# A nanobody against a kinase-like protein from Anthemideae

A phenylalanine projecting from a helix marked the site on this target, a protein kinase-like domain-containing protein from Anthemideae. All three binding loops (CDRs) of the starting nanobody touched it.

Target sequence: MSLTWVRRLEISVGVAHALSFIHYDEPRDFSVIHRNIYSDIVYLNDEWEPKLSGFRRSMKIKASERHHSFDDGACPYTPGYVDSTLMETNTVNHKSDMYSFGIVLFEVLCGRESVIDSDSNKYLAPLAVTHYKEKTLNEIIDWDLWSQMDSQSFNIFAETAYACLNEERSKRPNIDEIVPRLEKALELQLEHQNALYYMS

Starting nanobody: QVQLVESGGGLVQAGGSLRLSCGASGTISDFNALGWYRQASGKQRELVASILFDGFILYADSVKGRFTISRDNAKNTVYLQMNSLKPEDTAVYYCKAVYIRRGKLYNYWGQGTQVTVSS

Here is the predicted structure of the unmutated complex.
Amino acid sequence: MSLTWVRRLEISVGVAHALSFIHYDEPRDFSVIHRNIYSDIVYLNDEWEPKLSGFRRSMKIKASERHHSFDDGACPYTPGYVDSTLMETNTVNHKSDMYSFGIVLFEVLCGRESVIDSDSNKYLAPLAVTHYKEKTLNEIIDWDLWSQMDSQSFNIFAETAYACLNEERSKRPNIDEIVPRLEKALELQLEHQNALYYMS
Amino acid sequence: QVQLVESGGGLVQAGGSLRLSCGASGTISDFNALGWYRQASGKQRELVASILFDGFILYADSVKGRFTISRDNAKNTVYLQMNSLKPEDTAVYYCKAVYIRRGKLYNYWGQGTQVTVSS
Repeated sequence: MSLTWVRRLEISVGVAHALSFIHYDEPRDFSVIHRNIYSDIVYLNDEWEPKLSGFRRSMKIKASERHHSFDDGACPYTPGYVDSTLMETNTVNHKSDMYSFGIVLFEVLCGRESVIDSDSNKYLAPLAVTHYKEKTLNEIIDWDLWSQMDSQSFNIFAETAYACLNEERSKRPNIDEIVPRLEKALELQLEHQNALYYMS
Repeated sequence: QVQLVESGGGLVQAGGSLRLSCGASGTISDFNALGWYRQASGKQRELVASILFDGFILYADSVKGRFTISRDNAKNTVYLQMNSLKPEDTAVYYCKAVYIRRGKLYNYWGQGTQVTVSS
């Protein structure tokens, strides 16, 4: 069953809220870095409501230090979801989760897993980044999905996903900046579909 | 509409124990997070303990080792076992549930239950 653009936006916003909760829940004096975000740890219930899981490798840090880098130790990483800074320096911060989240957003957009060993474009990230820069992302999106999208909704979503993949961690948006962007993308899509309904 | 009702608060001497309960009208296994928060007189509300969807547990440093959060999905109830209580644990304790539906986040709060620890 193919998911609609509205449903994919709802799932994306939901995962963003879950990440925002662990990064920025204000009533506590600590923050949590997930360290293992990839599509398989997002559980969807029978009503397509996303639940973030996979916290066994999570790192608890002081909220005042959330922007610091921390030694990752010998924690295994999932290929296709980690940034070069982790691989080069063995350090993490909450921006590491933002890179992994950006990969998940492109998986949602393009309808494929980040890593397909048998594909000539094995890794989604370089493929999606190239198409984003060339303004040809529609070429790697299913036509039925593309035909549903409000252009402004798509542009905000794609720009948001691309911003998360910035090579420089400090230039990546925080999750609390991402939530309202994705909510806007959802709002625009809902308005688009309502306008079409009432014009016909 | 999710309703949360706390019980089990009261007066206890330092070193004692209490168990708080929070009954929910919704199915607690569907929540993204469940937790206990507290607010001492004149202070901001703070997290005490939280259970995330997959069962991962977070504690405030001030209660780690003394408090235990748990849930019983069949009874639709979340618990806070508080041992080795100290006067600084005196506060109103609130149950919180976090639910995400159709791209929106909902926070549900209970009415609170008073815990007073005397020296």

The structures and binding effects described here were computed, and none was measured at the bench. Residues are numbered sequentially along each chain, without an antibody numbering scheme.

Around that residue, target Phe21, the nanobody's CDR1 met Pro50 and Lys51, CDR2 covered Ser53 to Phe55, and CDR3 reached the helix at His17. In each step, a script made one or two swaps in the baseline, the best nanobody so far.

## Step 1: phenylalanine 56 to isoleucine

Swapping phenylalanine 56 to isoleucine was predicted to impair binding. In CDR2, the ring had rested against target Phe55 and Ser58, whereas the smaller, branched isoleucine reached only Phe55, suggesting poorer coverage. Phe56 stayed.

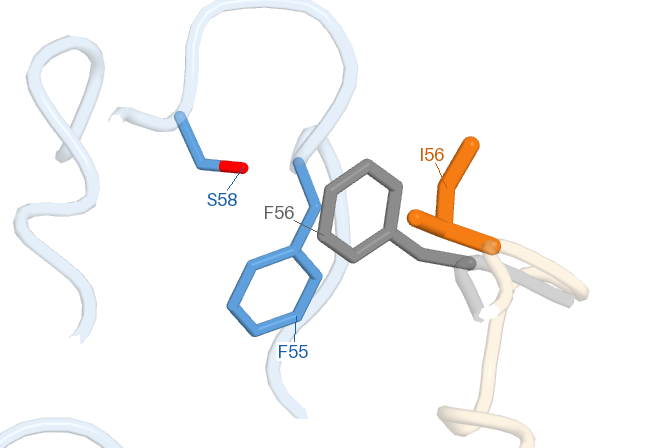
Phenylalanine 56 (gray) to isoleucine (orange), with target Phe55 and Ser58 (blue). Only one of the repeated predictions is pictured each time, with dashes for its possible hydrogen bonds; a bond that most other predictions lack is treated as absent in the text.

## Step 2: tyrosine 59 to aspartate

Changing tyrosine 59 to aspartate came out ahead in the prediction and set a new baseline. This CDR2 position kept its backbone hydrogen bond to target Lys60, while some contacts elsewhere disappeared. A negative charge near the lysine may have helped, but the contacts did not explain the gain.

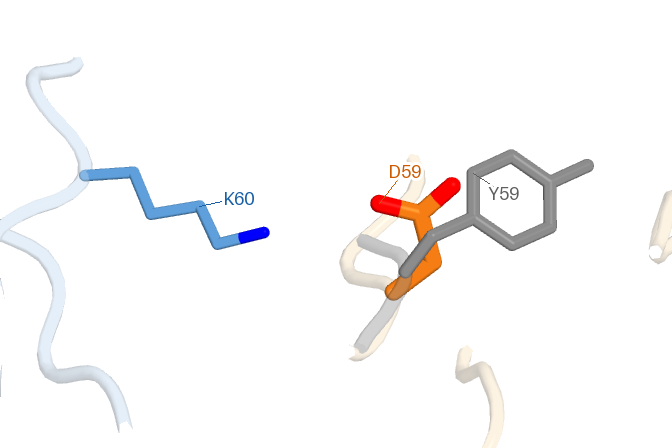
Tyrosine 59 to aspartate, beside target Lys60.

## Step 3: phenylalanine 56 to tyrosine

Predicted affinity was essentially unchanged by swapping phenylalanine 56 to tyrosine. The ring still met target Phe55, and its hydroxyl added a hydrogen bond to Ser58, perhaps merely replacing one to water. The baseline stood.

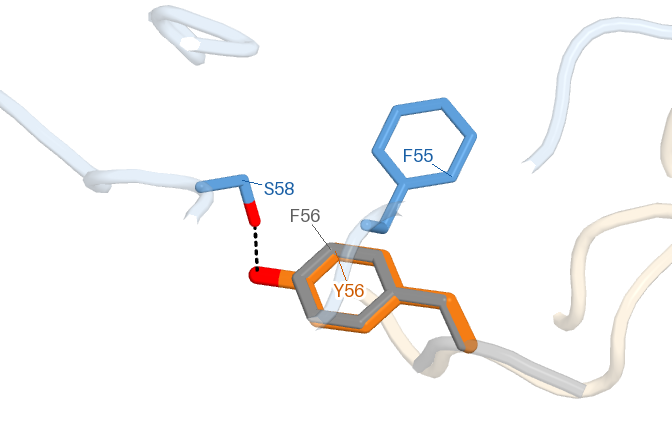
Phenylalanine 56 to tyrosine, with target Phe55 and Ser58.

## Step 4: leucine 105 to glycine

Trimming leucine 105 to glycine was predicted to diminish binding sharply. The CDR3 leucine had leaned on target His17, which glycine hardly reached. Lost packing and a looser loop were both plausible costs.

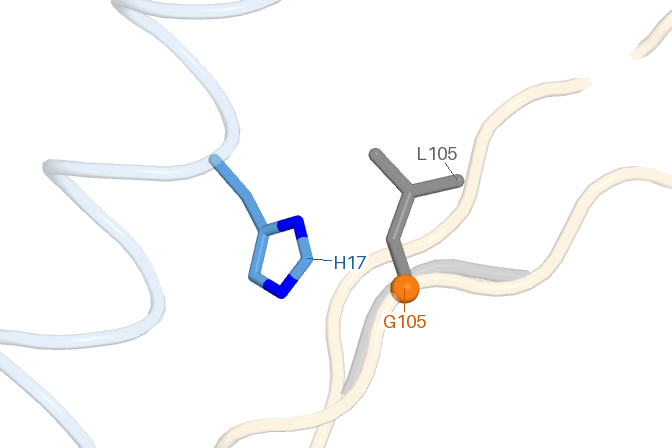
Leucine 105 to glycine, opposite target His17.

## Step 5: leucine 52 to lysine

The swap of leucine 52 to lysine came out far behind in the prediction. This CDR2 leucine had nestled against target Phe21 and Phe55, an oily setting likely to resist a charge. The variant could not be placed reliably, so its contacts were unknown.

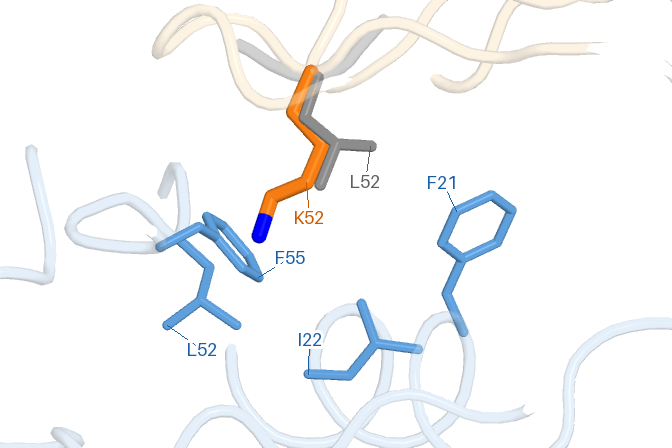
Leucine 52 to lysine, overlaid on the earlier pose, with target Phe21, Ile22 and Phe55.

## Step 6: glycine 103 to leucine

Predicted affinity was much lower after changing glycine 103 to leucine. In CDR3, glycine had skimmed the target's helices. Leucine gained packing against target Leu186, but binder Tyr99 and Arg102 lost theirs against target Glu49 and Glu10, respectively, suggesting that the bulk displaced the loop.

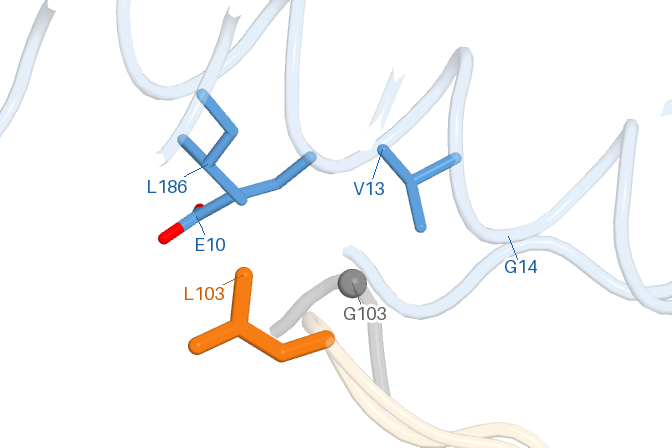
Glycine 103 to leucine, among target Glu10, Val13, Gly14 and Leu186.

## Step 7: phenylalanine 56 to tryptophan

Enlarging phenylalanine 56 to tryptophan came out about level in the prediction and was not kept. Besides touching target Phe55, the indole hydrogen-bonded to its backbone and reached Val32 and Ser58. A plain aromatic ring apparently supplied what this position needed.

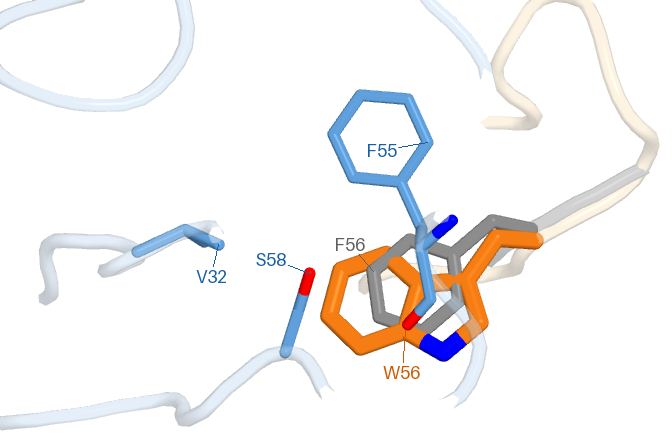
Phenylalanine 56 to tryptophan, with target Val32, Phe55 and Ser58.

## Step 8: arginine 101 to tyrosine and leucine 105 to threonine

Together, arginine 101 to tyrosine and leucine 105 to threonine were predicted to impair binding severely. Tyrosine touched target Glu49 but could not reproduce arginine's salt bridge. Threonine kept contact with target His17 and added a hydrogen bond. Elsewhere in CDR3, Arg102 engaged target Glu49 as Tyr99 let go. Neither swap could be blamed alone.

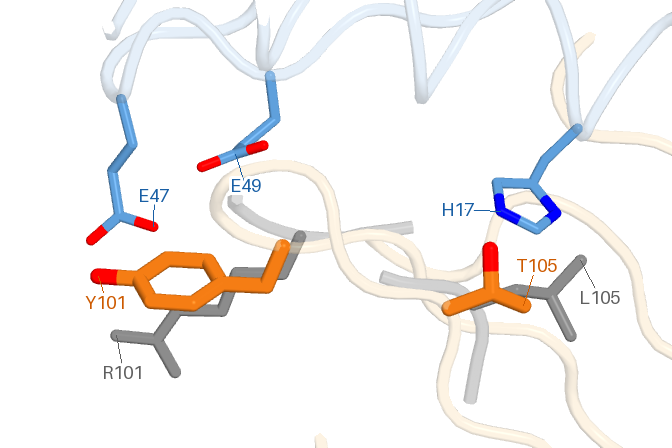
Arginine 101 to tyrosine and leucine 105 to threonine, with target His17, Glu47 and Glu49.

## Step 9: isoleucine 100 to leucine

Swapping isoleucine 100 to leucine left predicted affinity far lower. The CDR3 isoleucine had fitted against target Gly14, His17 and Ala18, and leucine lost Ala18. Since the two are isomers, the position of the branch probably mattered on this helical face.

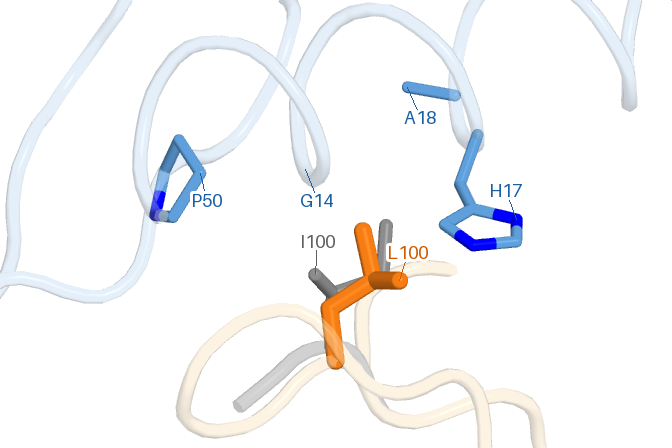
Isoleucine 100 to leucine, with target Gly14, His17 and Ala18.

## Step 10: asparagine 32 to aspartate and phenylalanine 53 to tyrosine

Pairing asparagine 32 to aspartate with phenylalanine 53 to tyrosine was predicted to diminish binding. In CDR1, position 32 traded a hydrogen bond to target Pro50's backbone for a salt bridge with Lys51. In CDR2, the ring stayed against target Tyr43 and Lys51. Binder Tyr99 and Arg101 also lost polar links to target Glu49, and each swap's share remained unresolved.

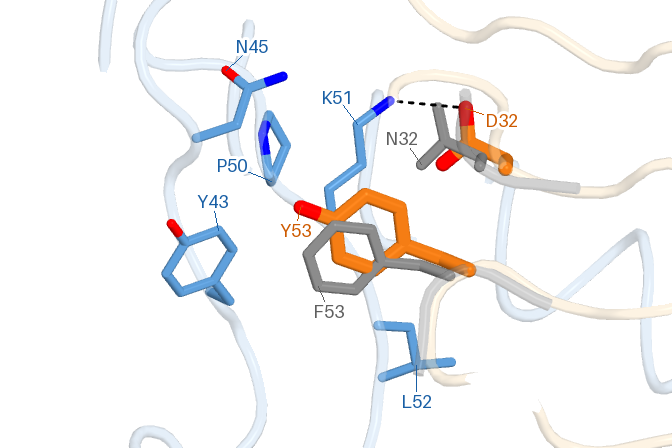
Asparagine 32 to aspartate and phenylalanine 53 to tyrosine, with target Tyr43, Pro50 and Lys51.

## Step 11: asparagine 32 to arginine

Changing asparagine 32 to arginine came out far behind in the prediction. Asparagine had bonded to the backbone of target Pro50, while the variant yielded no trustworthy arrangement. A long cation may have been crowded there, or repelled by target Lys51.

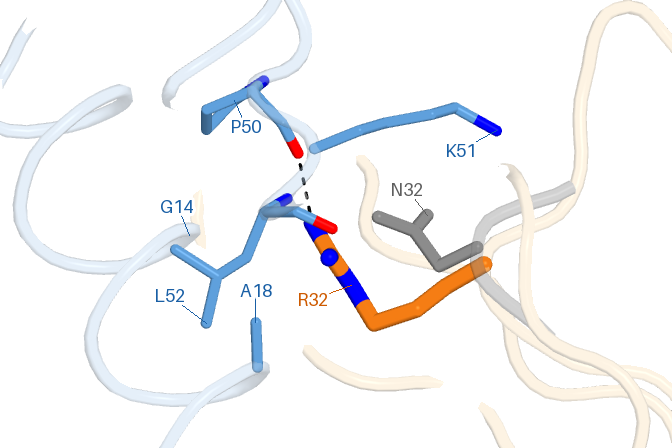
Asparagine 32 to arginine, with target Ala18, Pro50 and Lys51.

## Step 12: leucine 52 to phenylalanine and phenylalanine 56 to isoleucine

Predicted affinity was much lower with leucine 52 to phenylalanine plus phenylalanine 56 to isoleucine. Both original residues had touched target Phe55, and the variant's placement was uncertain. Ile56 had already fared poorly in step 1; crowding at position 52 may have added to that.

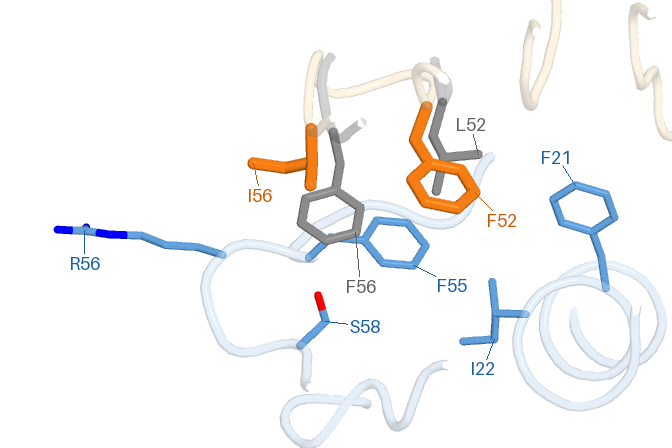
Leucine 52 to phenylalanine and phenylalanine 56 to isoleucine, with target Phe21, Phe55 and Ser58.

## Step 13: aspartate 54 to asparagine

Swapping aspartate 54 to asparagine was predicted to impair binding. This CDR2 residue remained against target Ser53 but lost its hydrogen bond to the Gly54 backbone. A carboxylate, which readily accepts bonds from backbone amides, seemed the better partner.

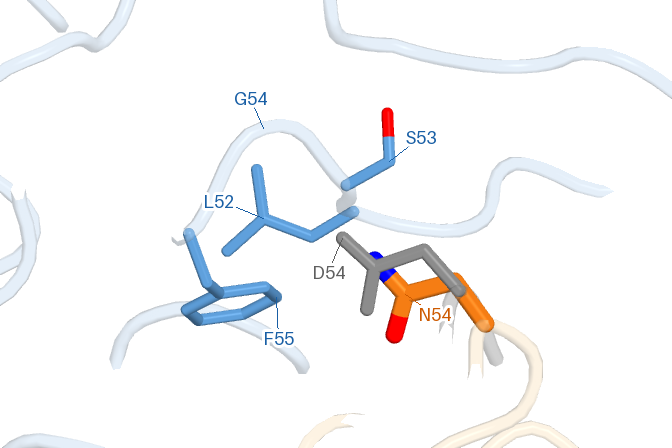
Aspartate 54 to asparagine, beside target Ser53, Gly54 and Phe55.

## Step 14: leucine 58 to aspartate

The change of leucine 58 to aspartate was predicted to diminish binding greatly. The CDR2 leucine had covered target Phe30. No dependable structure emerged for the variant, but stripping water from a carboxylate beside that ring would probably have been costly.

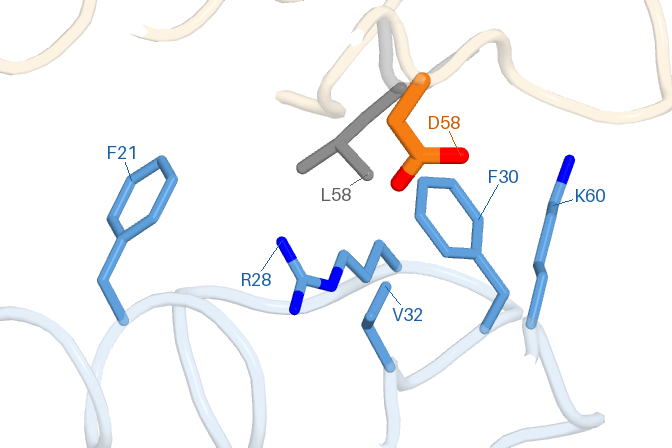
Leucine 58 to aspartate, overlaid on the earlier pose, with target Phe21, Phe30 and Val32.

## Step 15: aspartate 54 to isoleucine

Changing aspartate 54 to isoleucine left predicted affinity far lower. Like asparagine, isoleucine kept contact with target Ser53 and lost the bond to Gly54. Its heavier penalty may have come from setting a nonpolar branch against polar backbone.

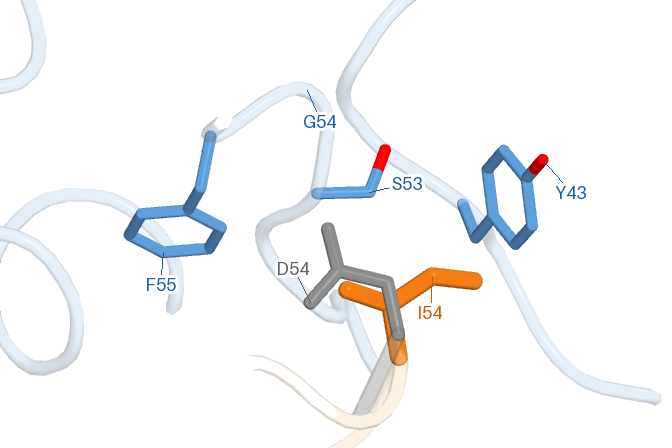
Aspartate 54 to isoleucine, with target Ser53, Gly54 and Phe55.

## Step 16: phenylalanine 53 to leucine

The swap of phenylalanine 53 to leucine came out well behind in the prediction. The ring had spanned target Tyr43 and Lys51, but leucine held only Lys51. Lost aromatic packing was a likely cause of the large drop, although contacts also shifted elsewhere.

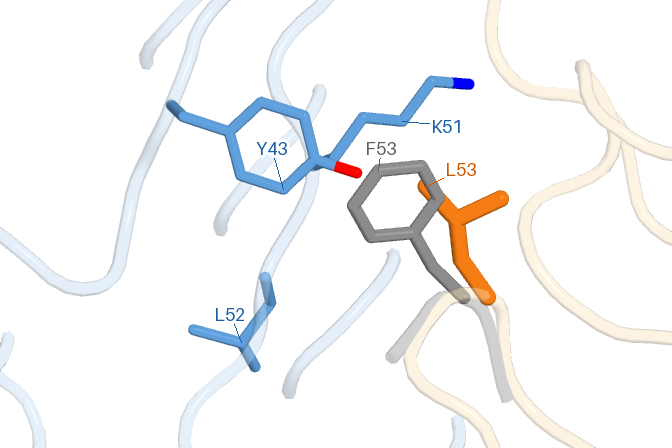
Phenylalanine 53 to leucine, with target Tyr43 and Lys51.

## Step 17: serine 50 to aspartate

Swapping serine 50 to aspartate was predicted to boost binding. In CDR2, serine had only grazed target Phe21. Aspartate formed a salt bridge with target Arg28, apparently outweighing repulsion from nearby Asp25. Binder Leu58 and Val98 also regained contact with target Val32 and Phe21, respectively. Asp50 joined Asp59 in the baseline.

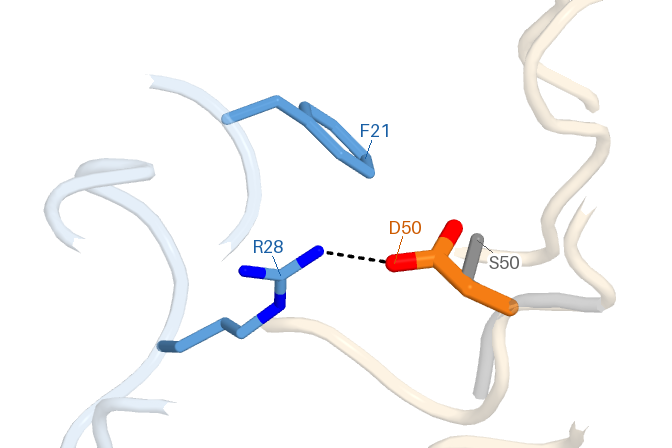
Serine 50 to aspartate, with target Phe21 and Arg28.

## Step 18: aspartate 30 to glutamine and leucine 105 to methionine

Together, aspartate 30 to glutamine and leucine 105 to methionine were predicted to improve binding, and both were kept. In CDR1, glutamine retained the backbone hydrogen bond to target Lys51 and added a bond to Asn45. Methionine lay against target His17, as leucine had. Either swap, or both, could have supplied the gain.

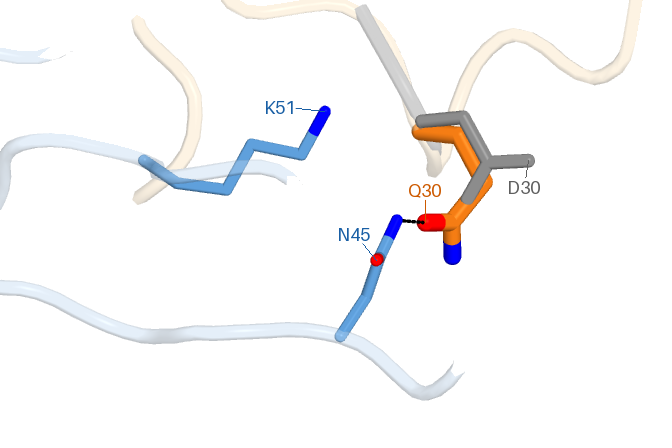
Aspartate 30 to glutamine, with target Asn45 and Lys51.

## The resulting nanobody and what the target favored

The best design carried Gln30, Asp50, Asp59 and Met105, and its predicted affinity was far higher than the starting nanobody's, with a confidently modelled interface.

Final nanobody: QVQLVESGGGLVQAGGSLRLSCGASGTISQFNALGWYRQASGKQRELVADILFDGFILDADSVKGRFTISRDNAKNTVYLQMNSLKPEDTAVYYCKAVYIRRGKMYNYWGQGTQVTVSS

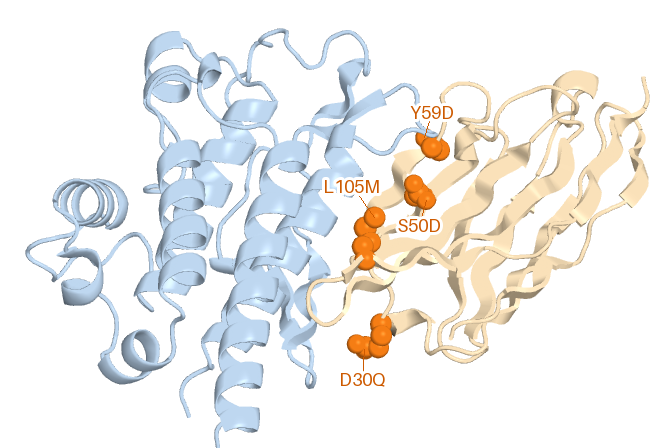
The final complex, with the target pale blue, the nanobody pale orange and its changed side chains as orange spheres.

The predictions favored a nonpolar CDR2 core: leucines at 52 and 58 against target Phe55 and Phe30, phenylalanine at 53 against target Tyr43, and an aromatic ring at 56. Along the target's His17 helix, they favored isoleucine at 100, glycine at 103 and leucine or methionine at 105.

Around these, they favored well-placed polar groups: binder Asn32 and Asp54 bonding to target backbone, Asp50 paired with target Arg28, and Asp59 near target Lys60. Gln30 was supported only alongside Met105. Salt bridges from binder Asp61 and Lys96 were present at both start and finish but went untested.

The swaps to avoid, by these predictions, put charge at binder positions 52 or 58, added bulk at 32 or 103, removed the carboxylate at 54, or trimmed or reshaped close-fitting nonpolar side chains. An extra hydrogen bond alone did not ensure higher predicted affinity.